Target, a YdhG-like domain-containing protein from Bernardetia (possibly one domain of it): MKKSEAVSEYFFKQEKYQNELFYLRKLIFEQLPNVKESIKWKMPFYDYQKKPLLYLRPIKENLIIGFMDGANLEDEEHLFAQKSLSLKRIRYLYFPQIIEQENIENLTEKEIEIQNKELQLFEQNFCKMLQKATIFIDNKSANS

Starting nanobody (VHH): EVQLVESGGGLVQAGGSLRLSCVASGIDISRRLMAWYRQPPGNERDWVATIFRVRLRYADSVKGRFTVSRDNAKNTLYLQMNSLEPEDTATYYCWDGFSEIWGQGTLVTVSS

The two are predicted to dock like this:
């Protein structure tokens, strides 16, 4: 499996969220070693078994993870942030807001604990929805 | 130019401890996605631990025994390995998640 140079170039151009984008890429490939990444509509897309799975979209206030079949996934815990009015199947996760300091070493023990717990919870939720999305795609392929 | 140089490997008896170092140049590691991997003799590289900002993640096989940390003033990533077992014998590699550059590796041999 080969990581896309175009996606890497996209990540390197991001002034905000660059670290988070590389982190999400690592999580995605850890869960889905055979996933394909590409640039579509000027943003990173991830395809599972040749079908679109999710995209990453940094915007001014948030880093959005858009699940292409989000409306079809069971979301009993209400992990998705809100419905897209213009893209009715897509559901969003937001990357958690990171406590920003000039130097990470200036974070208090309490701030470190909070940030670590937020990242851990995000990882669990992201991987859960990723798994549900791949199961949905697998079931769709088995029935066609 | 990104360079990662691992050191601190060696021969240690089971139950012992070692601290591996990875000195980075050409990058600032302070918030960066970095990882430790290991390659046992005759096997593929296995993930050991990841650091991203303050978040630390560990493979199940090393949880509770290994600790990742970094010293931003020295631009150095550490792997503290305690309660070493013969199964921990491997060449240990530092990895930069941005450039995907590997260090040359440092050999750890754990004798029974």
């Amino acid at each position: 499996m080969k990581k896309s140079e175009a996606v890497s170039e996209y990540f390197f151009k991001q002034e905000k969220y660059q670290n988070e984008l590389f982190y999400l890429r690592k999580l995605i490939f850890e869960q889905l070693p055979n996933v394909k990444e590409s640039i579509k509509w000027k943003m990173p897309f991830y395809d599972y078994q040749k079908k679109p799975l999710l995209y990453l979209r940094p915007i001014k206030e948030n880093l959005i993870i858009g699940f292409m079949d989000g409306a079809n996934l069971e979301d009993e815990e209400h992990l998705f942030a809100q419905k897209s009015l213009s893209l009715k199947r897509i559901r969003y996760l937001y990357f958690p807001q990171i406590i920003e300091q000039e130097n990470i070493e200036n974070l208090t023990e309490k701030e470190i604990e909070i940030q670590n717990k937020e990242l851990q919870l995000f990882e669990q939720n992201f991987c859960k929805m990723l798994q549900k999305a791949t199961i949905f795609i697998d079931n769709k392929s088995a029935n066609s | 130019e990104v360079q990662l140089v691992e050191s601190g490997g060696g021969l240690v008896q089971a139950g012992g401890s070692l601290r591996l170092s990875c000195v980075a140049s050409g990058i600032d590691i302070s918030r960066r996605l970095m990882a430790w991997y290991r390659q046992p003799p005759g096997n593929e590289r296995d993930w050991v631990a990841t650091i991203f900002r303050v978040r630390l993640r560990y493979a199940d096989s090393v949880k509770g025994r290994f600790t990742v940390s970094r010293d931003n003033a020295k631009n150095t990533l550490y792997l503290q390995m305690n309660s070493l077992e013969p199964e921990d014998t491997a060449t240990y590699y530092c990895w930069d998640g941005f450039s995907e550059i590997w260090g040359q590796g440092t050999l750890v041999t754990v004798s029974s």

The site was mostly helical. Binder Leu33, Phe52 and Phe98 covered a patch around target Phe22 and Tyr23, while binder Tyr37, Thr50 and Trp95 surrounded target Lys26. Binder Arg53, Arg55 and Arg57 paired with target Glu20, Glu123 and Glu30, respectively. Numbering is sequential along each chain, with no antibody scheme. All structures and binding changes here were computed, not measured.

The first design combined p.Leu33His and p.Phe52Thr and, modelled with the target, was seemingly a far weaker binder. Leu33 in CDR1 had rested against target Phe22, Tyr23 and Lys26, and Phe52 in CDR2 against target Asn19, Glu20, Tyr23 and Leu119. The variant could not be placed reliably. Polar side chains probably suited this greasy patch poorly, though either replacement could have been responsible.

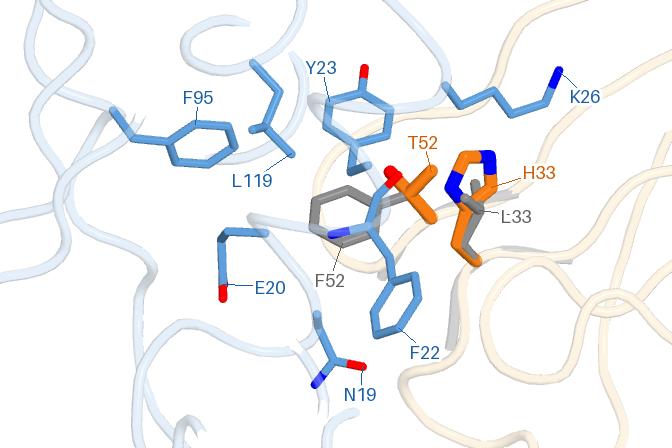
p.Leu33His and p.Phe52Thr laid onto the earlier pose near target Phe22 and Tyr23, with old side chains gray, new ones orange and target residues blue. These views use one predicted model apiece and draw its polar contacts as dashes; the description keeps to bonds found in a majority of the models.

Predicted binding after p.Arg32Tyr was far weaker than for the starting design. This CDR1 arginine had only grazed target Asn19, yet the tyrosine variant had no convincing bound position. So slight a contact did not explain the loss.

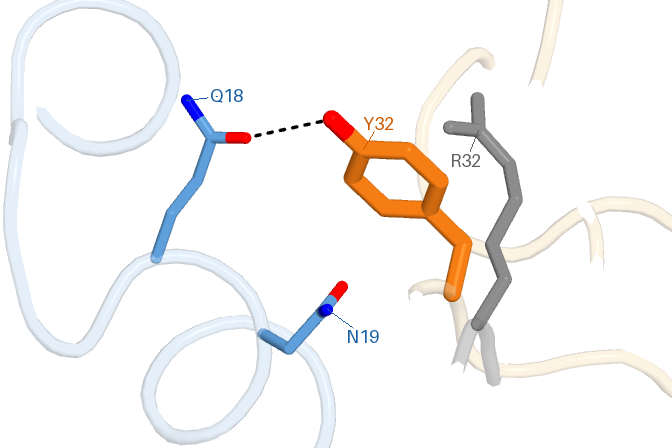
p.Arg32Tyr beside target Gln18 and Asn19.

When p.Arg55His and p.Glu100Val were introduced, binding was predicted to weaken sharply, and no trustworthy complex emerged. Arg55 in CDR2 had hydrogen-bonded to target Asn116 and formed a salt bridge with Glu123, while binder Glu100 in CDR3 had paired with target Lys3. Removing these complementary charges together was a plausible cause.

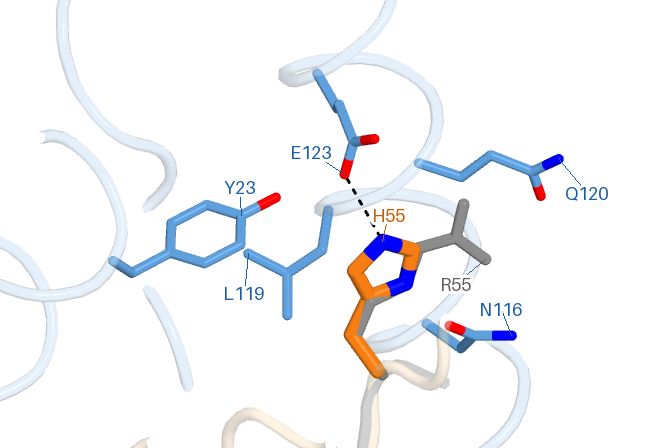
p.Arg55His among target Asn116, Leu119, Gln120 and Glu123.

Introduced into the starting binder, p.Arg31Lys was a predicted improvement. Arg31 in CDR1 had simply leaned on target Ile104. Lysine kept that contact and added a salt bridge to target Glu100 and a hydrogen bond to the backbone of target Gln101. Since the charge was unchanged, its compact amino group presumably fitted this loop better than arginine's broad, flat tip. This became the working design.

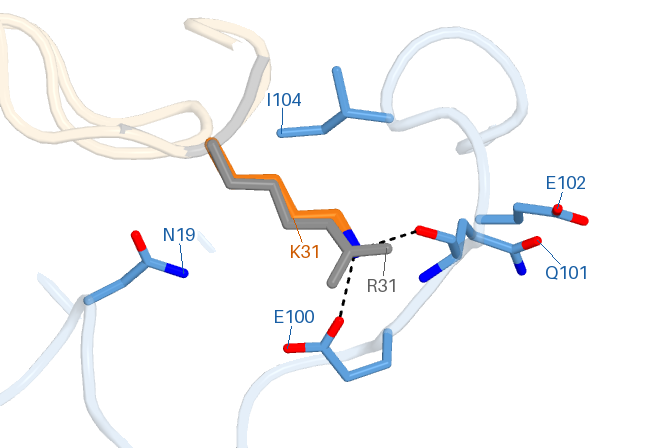
p.Arg31Lys beside target Glu100, Gln101 and Ile104.

The takeaway for p.Arg57His was that computed binding deteriorated. Arg57 in CDR2 had formed a salt bridge with target Glu30, despite lying near the positive Lys26. Histidine hydrogen-bonded to target Glu123 instead, and target Lys26 switched its hydrogen bond from binder Tyr37 to Thr50. The salt bridge was apparently worth more than any relief from repulsion, and Arg57 stayed.

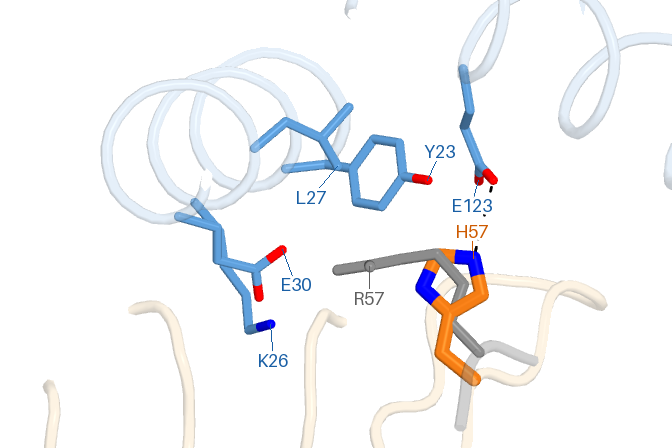
p.Arg57His with target Lys26, Glu30 and Glu123.

The outcome of p.Ser30Arg with p.Phe52Trp was a large predicted loss of binding, with no dependable placement on the target. Ser30 in CDR1 had hardly reached target Ile104, whereas Phe52 had been nestled among target Asn19, Glu20, Tyr23, Phe95 and Leu119. Tryptophan may have been too bulky for that space, but this design did not separate the replacements.

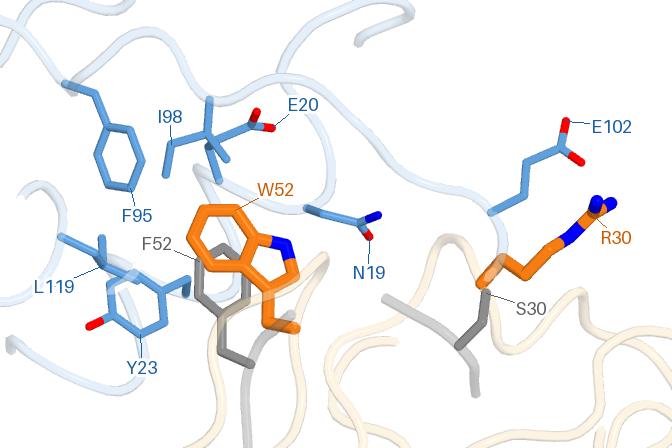
p.Ser30Arg and p.Phe52Trp with target Tyr23, Phe95, Glu102 and Leu119.

The design carrying p.Val54Ser and p.Arg55Tyr, modelled in complex, appeared to bind more strongly. In CDR2, Val54 had touched target Ile104, Ile112, Gln115 and Asn116; serine instead hydrogen-bonded to Asn116 through both backbone and side chain. Tyr55 lay along target Asn116, Leu119, Gln120 and Glu123, hydrogen-bonding to the last. Binder Arg57 took over the salt bridge to Glu123, which may have offset the loss of Arg55. Neither replacement could be credited alone, and both joined Lys31 in the working design.

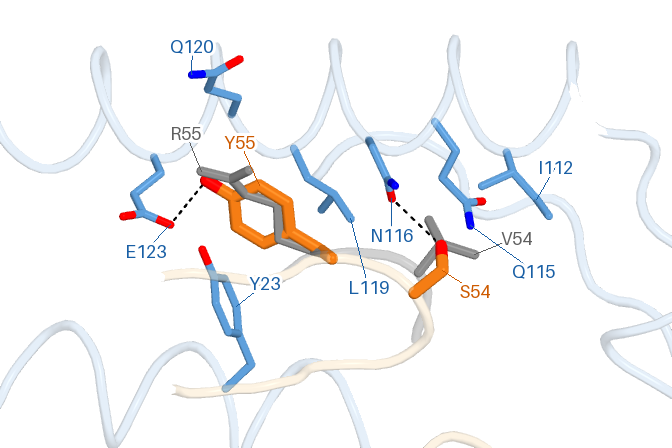
p.Val54Ser and p.Arg55Tyr against target Asn116, Leu119, Gln120 and Glu123.

Modelled binding after p.Phe98Pro was about the same. Phe98 in CDR3 had contacted target Phe12, Gln18, Asn19 and Phe22. Proline kept only the phenylalanines, suggesting that the hydrophobic contacts were the useful ones. Binder Lys31 also regained contact with target Ile104, but the working design was left unchanged.

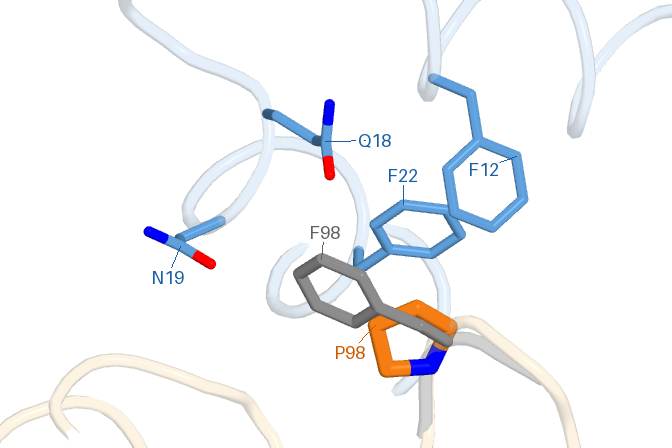
p.Phe98Pro near target Phe12, Gln18, Asn19 and Phe22.

With p.Ser30Arg introduced alone, binding was predicted to stay roughly level. Serine's marginal contact with target Ile104 gave way to a hydrogen bond with target Asn103, perhaps too exposed to water to add much. The replacement was not kept. Its tolerance here, although on an updated background, pointed to Trp52 as the earlier problem.

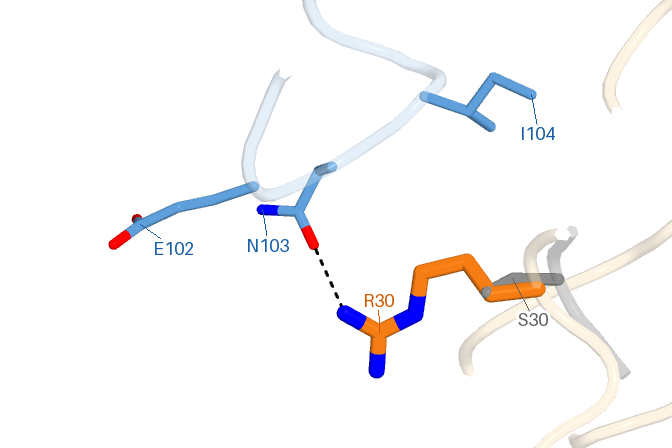
p.Ser30Arg beside target Glu102, Asn103 and Ile104.

Introduced together, p.Ser30Arg and p.Phe98Pro were a setback for predicted binding. Arg30 now lay against target Glu102, and Pro98 again met target Phe12 and Phe22. Hydrogen bonds were lost from binder Tyr37 to target Lys26 and from binder Ser54 to target Asn116. New contacts, including a backbone hydrogen bond from binder Leu33 to target Asn19, evidently did not compensate. Individually neutral replacements seemed to shift the interface when combined.

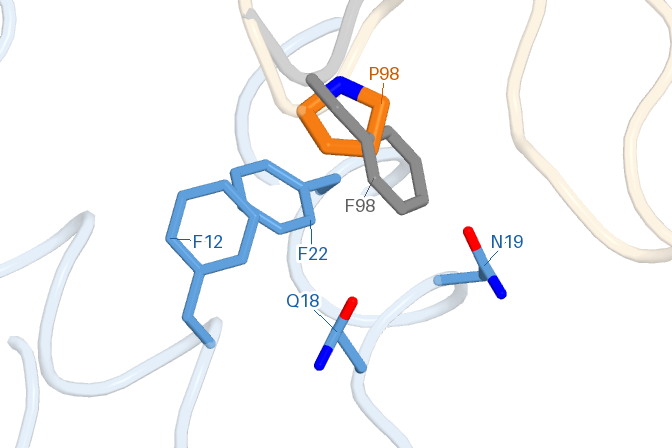
p.Phe98Pro in the paired design, with target Phe12 and Phe22.

For p.Leu33Ile with p.Arg53Val, the upshot was that modelled binding declined. Ile33 kept leucine's partners, and binder Glu100 gained a salt bridge to target Arg25. However, Arg53 in CDR2 had paired with target Glu20 and Glu100, while valine merely touched target Ile104. Binder Lys31 also lost its bonds to target Glu100 and Gln101. Leaving this acidic patch unpaired was the likely cost, and the design was dropped.

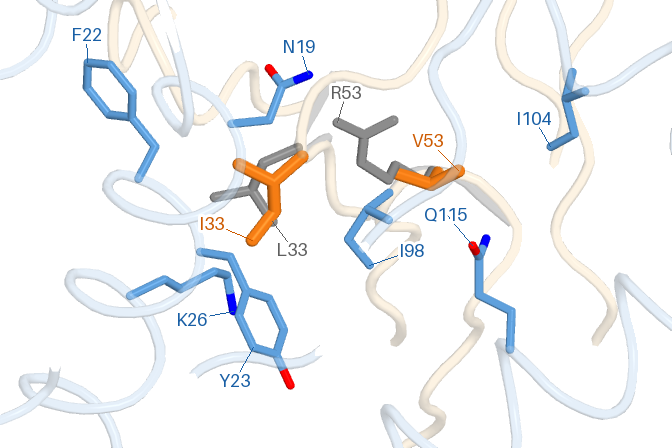
p.Leu33Ile and p.Arg53Val with target Phe22, Tyr23, Lys26 and Ile104.

The result of p.Lys31Tyr plus p.Tyr55Trp was a steep fall in computed binding, leaving no credible complex to inspect. Tyrosine could not reproduce Lys31's salt bridge to target Glu100, and tryptophan lacked the hydroxyl that Tyr55 had offered target Glu123. Either change, or the added bulk, might have done the damage.

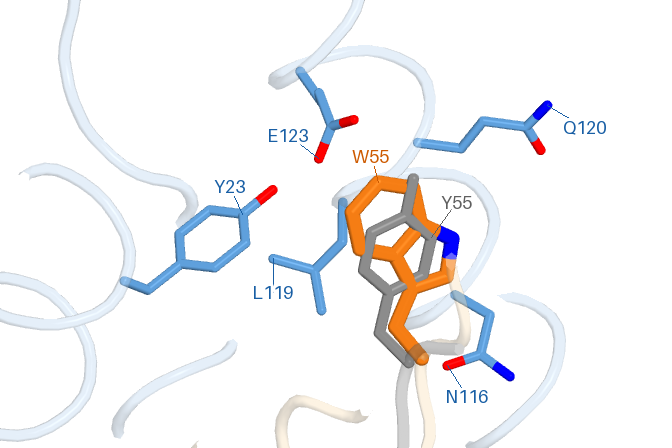
p.Tyr55Trp near target Asn116, Leu119 and Glu123.

Modelled on the target, the design with p.Leu33Ile and p.Phe98Pro was seemingly a stronger binder. Ile33 retained target Phe22, Tyr23 and Lys26, and Pro98 retained Phe12 and Phe22 while giving up Gln18 and Asn19. Binder Glu100 gained the salt bridge to target Arg25, as in the earlier Ile33 design. Because proline alone had been neutral, the gain probably depended on isoleucine, by itself or together with proline. Both entered the working design.

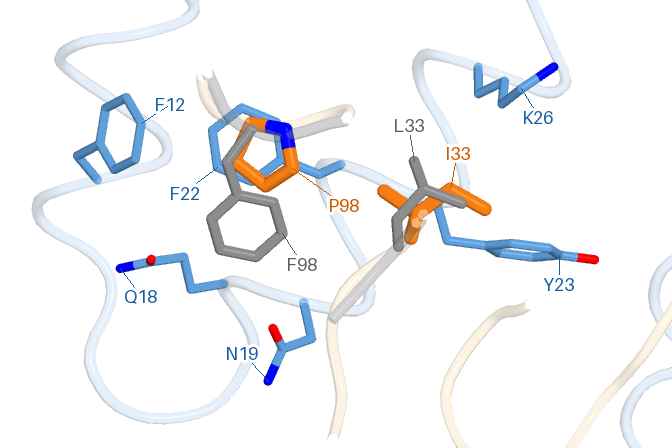
p.Leu33Ile and p.Phe98Pro against target Phe12, Phe22, Tyr23 and Lys26.

Expected binding after p.Phe52Pro and p.Tyr55Ile was much weaker, and the binder's position became uncertain. The pair removed the aromatic rings that had met target Leu119, along with Tyr55's hydrogen bond to target Glu123. Proline may also have distorted CDR2.

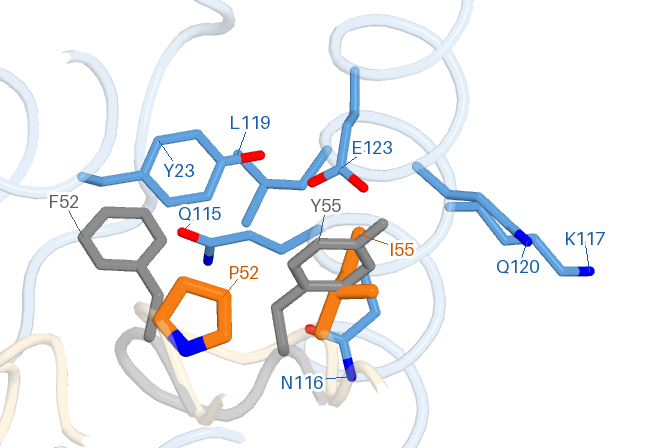
p.Phe52Pro and p.Tyr55Ile laid onto the earlier pose near target Tyr23, Leu119 and Glu123.

When p.Ser54Gln and p.Tyr55His were introduced, binding was predicted to drop greatly. Gln54 reached target Ile104 and Ile112 and kept its backbone hydrogen bond to Asn116, but lost serine's side-chain bond. His55 still hydrogen-bonded to target Glu123 and now touched Tyr23, yet no longer packed against Asn116 or Glu123. A looser fit along this helix may have contributed, though the contacts only partly explained so large a loss.

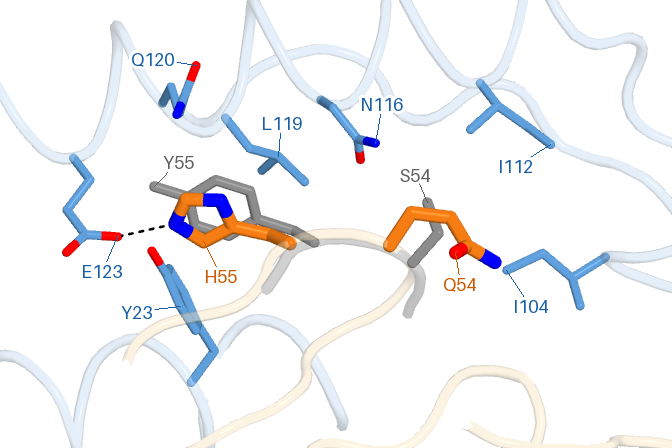
p.Ser54Gln and p.Tyr55His with target Tyr23, Ile112, Asn116 and Glu123.

The best design overall carried p.Arg31Lys, p.Leu33Ile, p.Val54Ser, p.Arg55Tyr and p.Phe98Pro. It had a confidently modelled interface and was predicted to bind far better than the start.

Its sequence: EVQLVESGGGLVQAGGSLRLSCVASGIDISKRIMAWYRQPPGNERDWVATIFRSYLRYADSVKGRFTVSRDNAKNTLYLQMNSLEPEDTATYYCWDGPSEIWGQGTLVTVSS

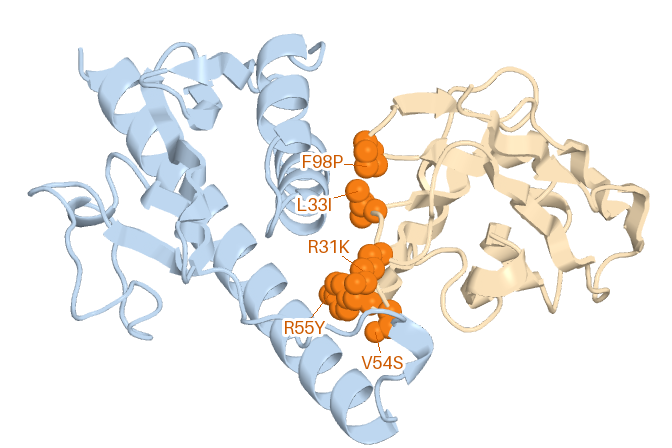
The final complex, with the target pale blue, the binder pale orange and the replaced side chains as orange spheres.

The predictions favored a hydrophobic center: binder Ile33 and Phe52 against target Tyr23 and its neighbors, with proline or phenylalanine at 98 meeting target Phe12 and Phe22. Along the target helix from Asn116 to Glu123, they preferred a small hydrogen-bonding serine at binder position 54 paired with tyrosine at 55.

Around that center they favored complementary charges: binder Lys31, Arg53 and Arg57 facing target glutamates, and binder Glu100 facing target Lys3 and Arg25, with binder Tyr37, Thr50 and Trp95 still around target Lys26. They argued against removing those charges, replacing binder Phe52 or putting histidine, tryptophan or isoleucine at 55, although most of that evidence came from paired replacements. They also disfavored tyrosine at binder position 32, and Arg30 combined with Pro98.